The part of Hsp15 that this binder covers is a sheet edge with loops around it. Its strands offer a greasy strip of valine and leucine beside threonines, an arginine and a glutamate, and its loops add arginines, aspartates and glycines. A good partner therefore has to satisfy oil, charge and polar groups at once.

The target is the ribosome-associated heat shock protein Hsp15 from Sphingomonadales, and the binder is a nanobody. The structures and the verdicts on binding are all computed from modelled interfaces; none is measured.

Target: MRLDRFLFFIRLLKSRTQAQALLDQGRTRLDGRRVEKVSEPVRVGATITLPLRGAVRVIRVVSLPHRRGPAPEARACYEELGVDDPNGAA
Starting binder: QVQLVETGGGLVQPGGSLKLSCAASGSTSGIILMGWYRQAPGKQRELVATMSSKGSTYSEDSVKGRFTISRDNAKNTVYLQMNSLKPEDTAVYYCNAIARGYGIRYYWGQGTQVTVSS

Predicted structure:
Amino acid sequence: MRLDRFLFFIRLLKSRTQAQALLDQGRTRLDGRRVEKVSEPVRVGATITLPLRGAVRVIRVVSLPHRRGPAPEARACYEELGVDDPNGAA
Amino acid sequence: QVQLVETGGGLVQPGGSLKLSCAASGSTSGIILMGWYRQAPGKQRELVATMSSKGSTYSEDSVKGRFTISRDNAKNTVYLQMNSLKPEDTAVYYCNAIARGYGIRYYWGQGTQVTVSS
Repeated sequence: MRLDRFLFFIRLLKSRTQAQALLDQGRTRLDGRRVEKVSEPVRVGATITLPLRGAVRVIRVVSLPHRRGPAPEARACYEELGVDDPNGAA
Repeated sequence: QVQLVETGGGLVQPGGSLKLSCAASGSTSGIILMGWYRQAPGKQRELVATMSSKGSTYSEDSVKGRFTISRDNAKNTVYLQMNSLKPEDTAVYYCNAIARGYGIRYYWGQGTQVTVSS
């Protein structure tokens, strides 16, 4: 599954275009490697580090969604491992 | 900074067992995930198993039921118990840690060789 589609389907981004723009910034990591292509394949168990809204989030892929479903369905597809937020509680 | 030291690799016959250890030192309070990756000659590095700081685990389907990730109470050392080893498990095994504090940082050990040979 493409990384840009995955991020859109799990509702971390509101559109494929926003997901592609985020990934093109070059600040997203997949299993410790910098993501260079928006089409990077995502697998269950992968760790994704991505900047969102002034913080850096680290998630683990639990399942690959087949659609952009309701929020509870999307939230079940990943586990939040941690957040690095310079302006908030850790 | 975090330093990772792997131990426990070696040569083993098919069906045998090994237990890998990864000791973390330095600024370990920010660790949010520790785990194991492996890389066989000519192949890409692949995920084996990970454990979050909250204790939740993931293991690849190819090793489920045979490999178990665990940690001690200090949370600075993770283990990989590898049972029923197969020649396909032959690889360099790398410890990985992800930590927060001054940004999200990834740390890697030097790797330990596991060889399963008949």

Residues are numbered sequentially along each chain. In the starting model, binder I32 and L33 (CDR1) meet target V58 and L81, T50, S56 and Y58 (CDR2) serve the R60 side, and CDR3 spans the greasy strip and the loops. Each variant is built on the running best, which at first is the starting binder.

Problem: Take T57I/G103N/Y106S. Binder T57 (CDR2) only grazes target R60. G103 (CDR3) makes a backbone hydrogen bond to D84, and Y106 (CDR3) lies against R29 and G32 and hydrogen-bonds to T49. I'm sorry to bother you, but could you say whether this is a favourable change for binding the target?

Solution: No, unfavourable: predicted binding is far weaker, and the running best stays as it is. The model finds no dependable placement for the variant, so no new contacts can be read. With three mutations together, none can be singled out for blame.

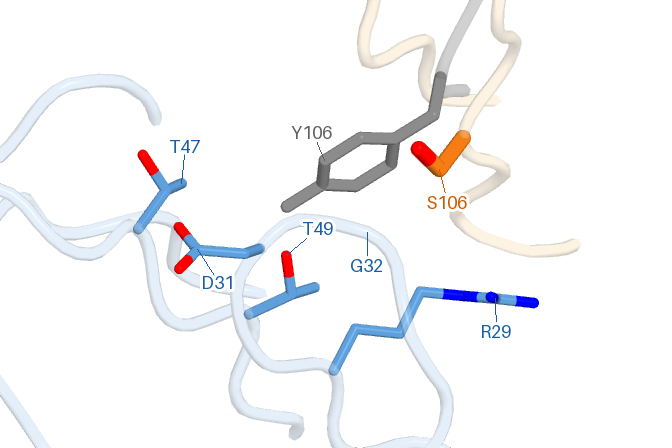
Close-up of Y106S, with the old side chain in gray, the new one in orange and target residues R29, D31, G32, T47 and T49 in blue. In every panel, a dashed line is a polar contact in that particular model; the discussion ignores those that don't recur across predictions.

Problem: Y102 sits in CDR3 and brushes target D84. True or false: Y102R makes the binder a weaker binder of the target.

Solution: False; its predicted binding barely shifts, and the running best is unchanged. R102 settles on no lasting partner in the target. Its positive charge could suit D84, but the model shows no such pairing.

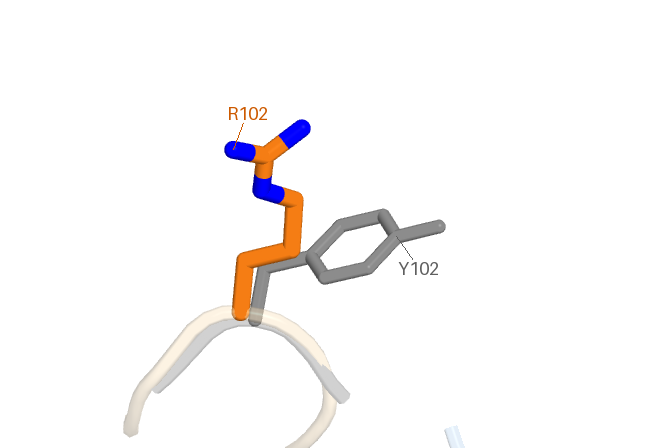
Close-up of Y102R, where no target residue is close enough to be drawn.

Problem: L33, in CDR1, rests against target L81. Is the L33Q variant worth pursuing for binding?

Solution: Yes, it is predicted to bind better, and Q33 joins the running best. The glutamine still lies against L81 and adds hydrogen bonds to T47 and R60, while binder R100 now leans on D84. A likely reason is that the amide satisfies polar neighbours that leucine cannot.

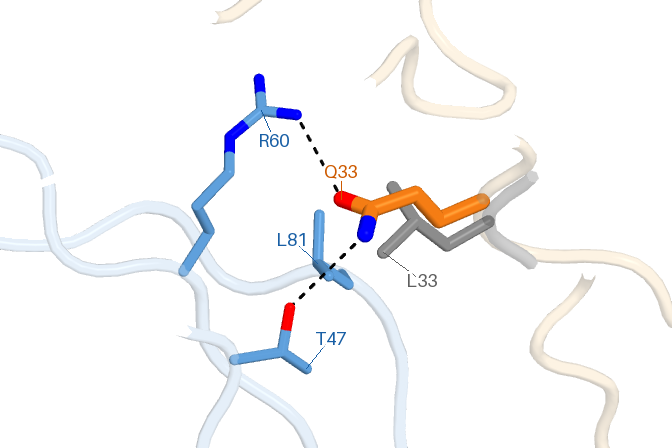
Close-up of L33Q with target residues T47, R60 and L81.

Problem: G103K changes the CDR3 glycine whose backbone hydrogen-bonds to target D84. I'm sorry to bother you again, but is it a favourable change for binding?

Solution: No, unfavourable: the variant is predicted to bind worse and is set aside. The backbone hydrogen bond disappears, K103 merely skims D84, and R100 no longer leans on that aspartate. Lysine's charge is opposite to D84's, yet that seems not to repay the loss, perhaps because the long side chain is hard to fit here.

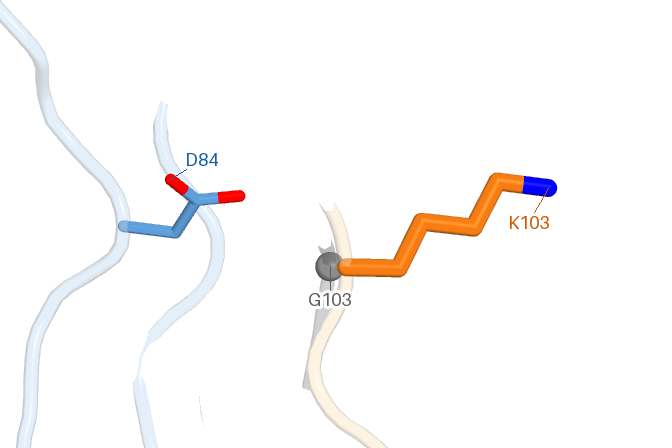
Close-up of G103K with target residue D84.

Problem: I98, in CDR3, nestles against target T47, with V58 and L81 nearby. True or false: I98Q makes the binder a weaker binder of the target.

Solution: True; it becomes far weaker by prediction, and I98 is kept. The model cannot place this variant reliably, so there are no new contacts to compare. A polar amide is probably a poor substitute for a greasy side chain in this spot.

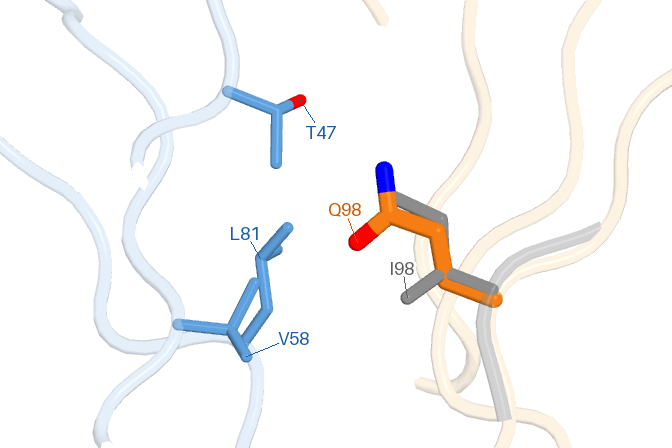
Close-up of I98Q, laid onto the earlier design's pose, with target residues T47, V58 and L81.

Problem: Y106 now lies against target D31 and G32 and hydrogen-bonds to T49. Is the Y106I variant worth pursuing for binding?

Solution: No, it is expected to bind worse, so Y106 remains. I106 covers R29 and G32 but loses the bond to T49. Elsewhere, I98 gains contact with V58, while R100 loses its hydrogen bond to the backbone of V83. The likely cost is the tyrosine's hydroxyl, which isoleucine lacks.

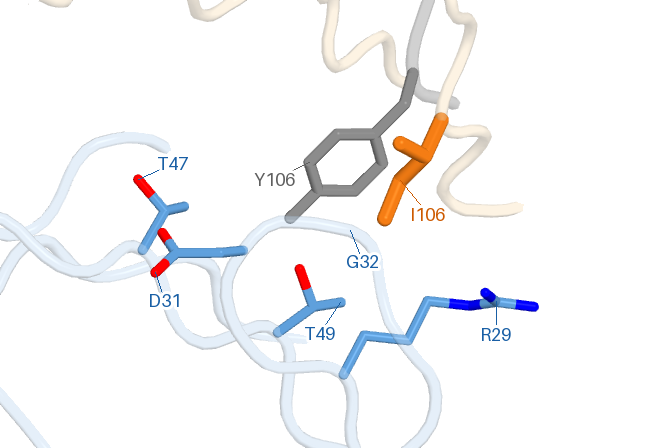
Close-up of Y106I with target residues R29, D31, G32, T47 and T49.

Problem: I32, in CDR1, is pressed against target V58, L81 and G82. Could you say, if it isn't a bother, whether I32L is a favourable change for binding?

Solution: Yes, favourable, as far as the model can tell: predicted binding improves, and the running best now carries L32 and Q33. L32 covers the same three residues. Binder K54 gains a hydrogen bond to the backbone of E80, but the contacts do not show why a leucine at 32 would bring that about.

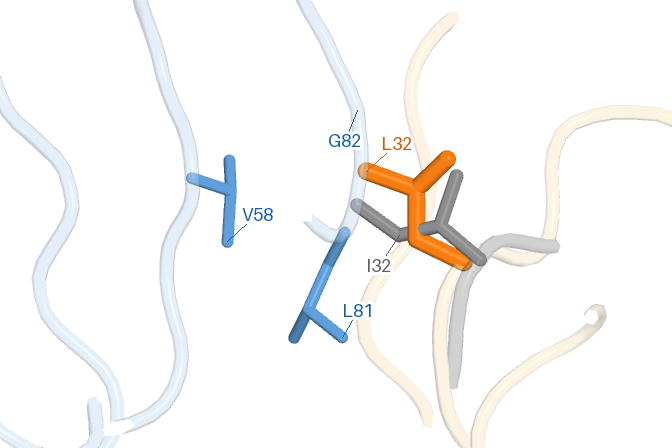
Close-up of I32L with target residues V58, L81 and G82.

Problem: R105, late in CDR3, lightly touches target R29. True or false: R105P makes the binder a weaker binder of the target.

Solution: True; predicted binding falls far, and R105 stays. P105 has no lasting contact. Y37 comes to rest on D31, but L32 leaves V58, S52 loses its hydrogen bond to E79, and K54 loses the one to E80. Those losses lie away from position 105, and the contacts do not explain how the proline causes them.

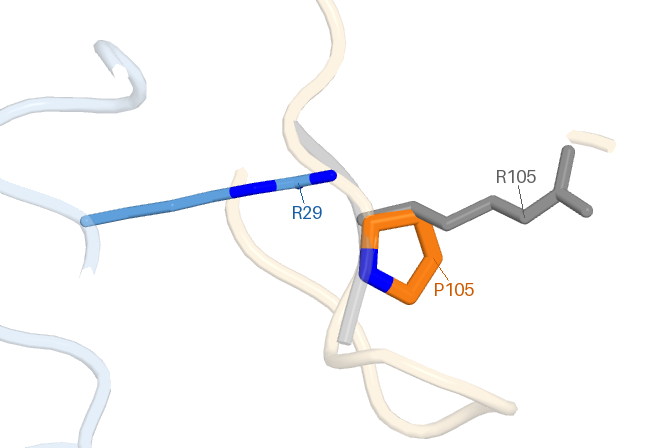
Close-up of R105P with target residue R29.

Problem: I104 is the greasy centre of CDR3. Its side chain fills the space by target T49, V56, V58 and D84, and its backbone hydrogen-bonds to R29. Is the I104L variant worth pursuing for binding?

Solution: No, it is predicted to bind far worse, and I104 is retained. The variant has no trustworthy pose. Leucine is just as greasy and as large as isoleucine but branches differently, so shape probably matters here.

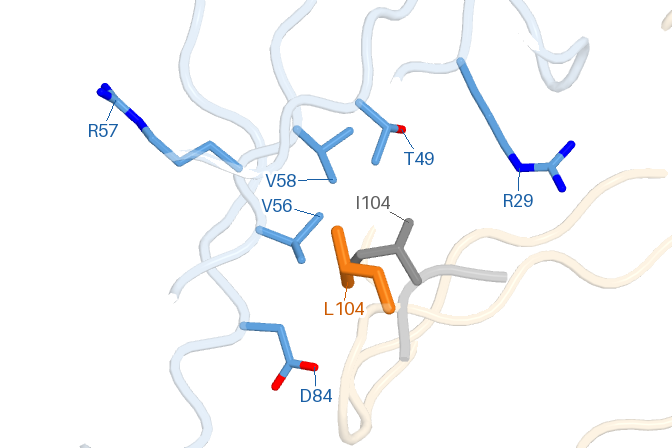
Close-up of I104L with target residues R29, T49, V56, R57, V58 and D84.

Problem: Q33L puts the original leucine back, now beside L32. Q33 hydrogen-bonds to target R60 and rests on L81. Would you kindly say whether this is a favourable change for binding?

Solution: No, unfavourable: binding is predicted to weaken, so Q33 stays. L33 still covers L81 but has nothing to offer R60, and K54 loses its bond to E80. This agrees with the earlier gain from L33Q: a side chain that can hydrogen-bond seems to suit this place.

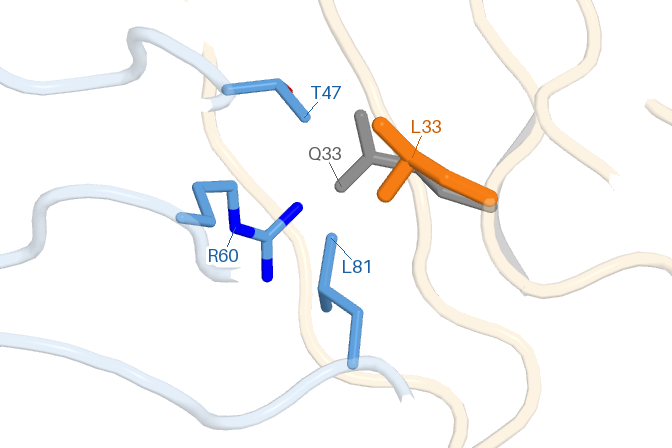
Close-up of Q33L with target residues T47, R60 and L81.

Problem: Back to I104, which still fills the space by target T49, V56, V58 and D84 and holds R29 through its backbone. True or false: I104T makes the binder a weaker binder of the target.

Solution: True; it becomes far weaker in the prediction, and the running best stands. T104 reaches T49 and V58 but not V56, and its backbone bonds to D84 instead of R29. Y37 engages D31 and G101 bonds to D84 through its backbone, while S52 lets go of E79. Threonine is smaller and more polar, so it probably fills the greasy site less well.

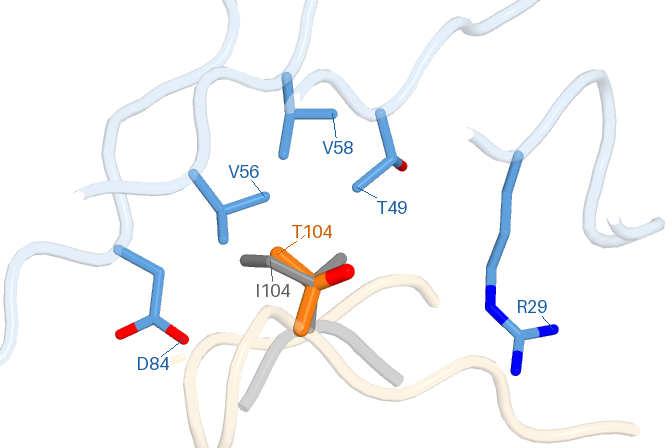
Close-up of I104T with target residues R29, T49, V56, V58 and D84.

Problem: L32I/S56I/I104T changes three contact residues. L32 covers target V58, L81 and G82, S56 hydrogen-bonds to R60 and E79, and I104 holds its usual place. Is this variant worth pursuing for binding?

Solution: No, it is predicted to bind far worse, and all three residues stay. No reliable pose emerges. I104T alone already looks far worse, so it may account for much of the fall, but the shares of L32I and S56I cannot be separated.

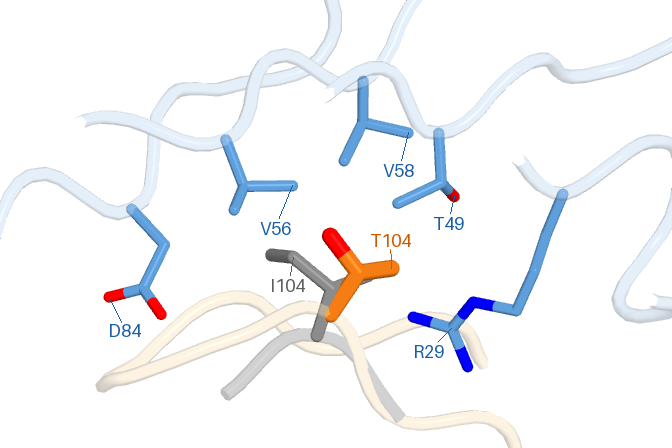
Close-up of I104T, laid onto the earlier design's pose, with target residues R29, T49, V56, V58 and D84.

Problem: S52, in CDR2, hydrogen-bonds to target E79. Forgive one more question: is S52T a favourable change for binding?

Solution: No, unfavourable: the model expects worse binding, and S52 stays. T52 turns to L81 and loses E79. Y37 gains D31, but Q33 loses its bond to R60, K54 its bond to E80, and Y58 its contact with R60. Threonine keeps the hydroxyl, so its extra bulk may be what disturbs this polar corner.

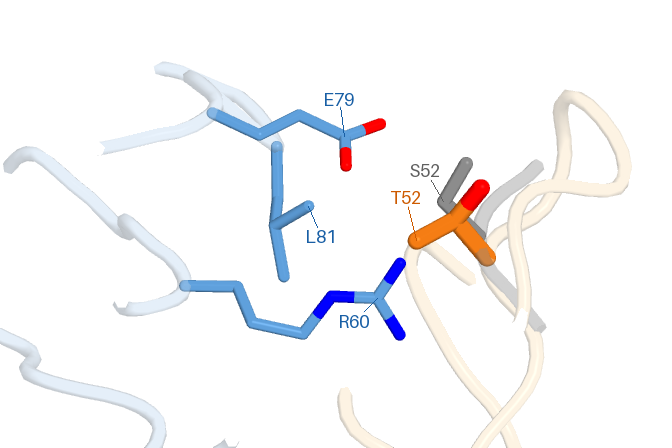
Close-up of S52T with target residues R60, E79 and L81.

Problem: A99H/Y102R/R105P rewrites much of CDR3. A99 and Y102 have no lasting contact, and R105 lightly touches target R29. True or false: this makes the binder a weaker binder of the target.

Solution: False; it becomes a stronger binder by prediction, and the running best now carries L32, Q33, H99, R102 and P105. H99 grazes A89, R102 skims D84, D85, P86 and G88, and P105 rests on A90. Y37 engages D31, though L32, K54 and R100 each lose a contact and R45 sits near the like-charged R33. R102's charge may suit the aspartates, but the credit belongs to the trio: Y102R alone was neutral in the starting binder, R105P alone was harmful, and A99H is untested alone.

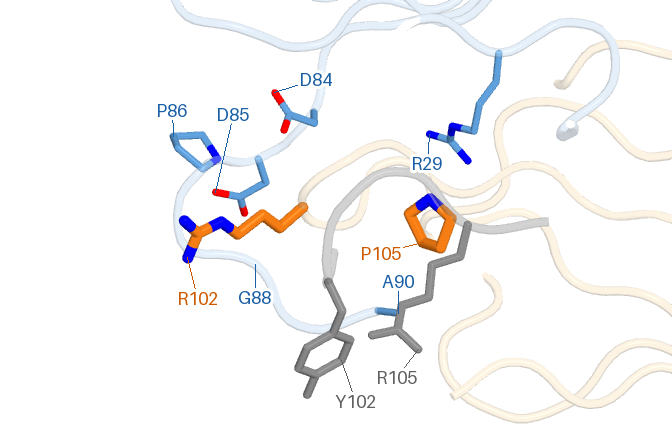
Close-up of Y102R and R105P with target residues R29, D84, D85, P86, G88 and A90.

Problem: In this new setting I104 still fills the space by target T49, V56, V58 and D84, with its backbone bonded to R29. Is the I104S variant worth pursuing for binding?

Solution: No, it is predicted to bind far worse, so I104 stays. S104 just grazes T49, V56 and V58, and the bond to R29 is gone. L32 regains V58 and Q33 reaches T47, but I98 leaves V58 and R100 loses a backbone-to-backbone hydrogen bond with D85. Serine is probably too small and polar to fill the space.

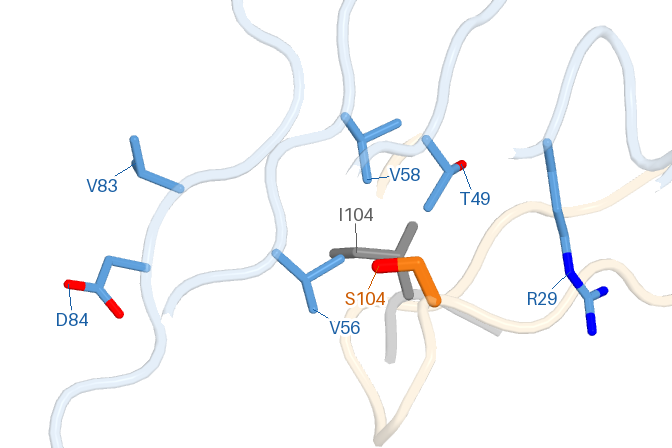
Close-up of I104S with target residues R29, T49, V56, V58, V83 and D84.

Problem: Y106 now lies against target R29, D31 and G32 and hydrogen-bonds to T47 and T49. May I ask whether Y106S, this time by itself, is a favourable change for binding?

Solution: No, unfavourable: predicted binding is worse, and Y106 stays. S106 only brushes G32. Q33 gains T47 and S56 gains a backbone hydrogen bond to R60, without making up the difference. Serine has a hydroxyl but no broad ring, so reach and surface are probably what is missed.

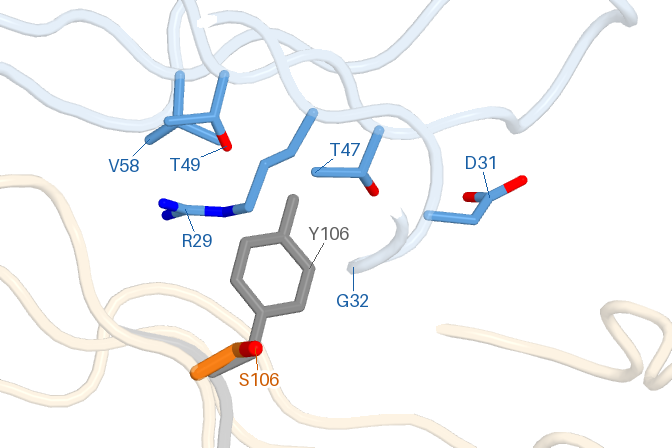
Close-up of Y106S with target residues R29, D31, G32, T47, T49 and V58.

Problem: S27T/S52A/Y107M touches three regions. S27 (CDR1) has no lasting contact, S52 hydrogen-bonds to target E79, and Y107 (CDR3) grazes A90. True or false: this makes the binder a weaker binder of the target.

Solution: True; it becomes far weaker by prediction, and the mutations are dropped. A52 merely skims E79 and L81, and M107 finds no partner. R100 loses D85 and P105 loses A90. Alanine cannot make the side-chain hydrogen bond to E79, which may contribute, but the three effects are not separated.

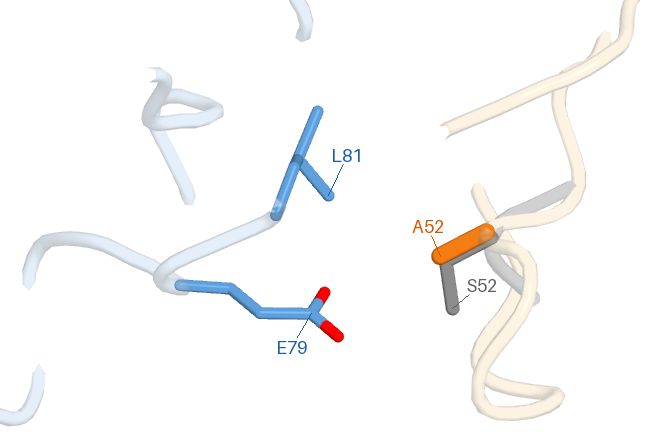
Close-up of S52A with target residues E79 and L81.

The overall best is therefore the running best with I32L, L33Q, A99H, Y102R and R105P, predicted to bind far better than the starting binder.

Final binder: QVQLVETGGGLVQPGGSLKLSCAASGSTSGILQMGWYRQAPGKQRELVATMSSKGSTYSEDSVKGRFTISRDNAKNTVYLQMNSLKPEDTAVYYCNAIHRGRGIPYYWGQGTQVTVSS

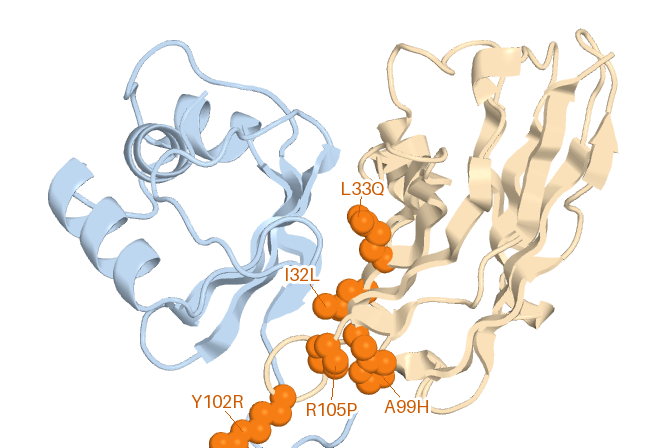
The whole final complex, with the target in pale blue, the binder in pale orange and the side chains that differ from the start as orange spheres.

What does this target want from a binder? The predictions favor a greasy core in CDR3. Position 104 calls for isoleucine against T49, V56 and V58: leucine, threonine and serine all look far worse. Position 98 also favors isoleucine over glutamine. Position 106 wants tyrosine, whose ring covers R29, D31 and G32 while its hydroxyl serves the threonines; isoleucine and serine each fall short.

Around that core, the predictions favor polar side chains that match the strand's own. Glutamine at 33 does better than leucine in both comparisons, serine at 52 suits E79 better than threonine, and leucine at 32 is preferred to isoleucine beside L81. Glycine at 103 looks better than lysine, while asparagine there was tried only in company.

Near D84 to A90, H99, R102 and P105 are favored as a set, and P105 is best not borrowed without its companions. Above all, avoid shrinking or reshaping 104, putting an amide at 98, or giving up the polar links to R60 and E79.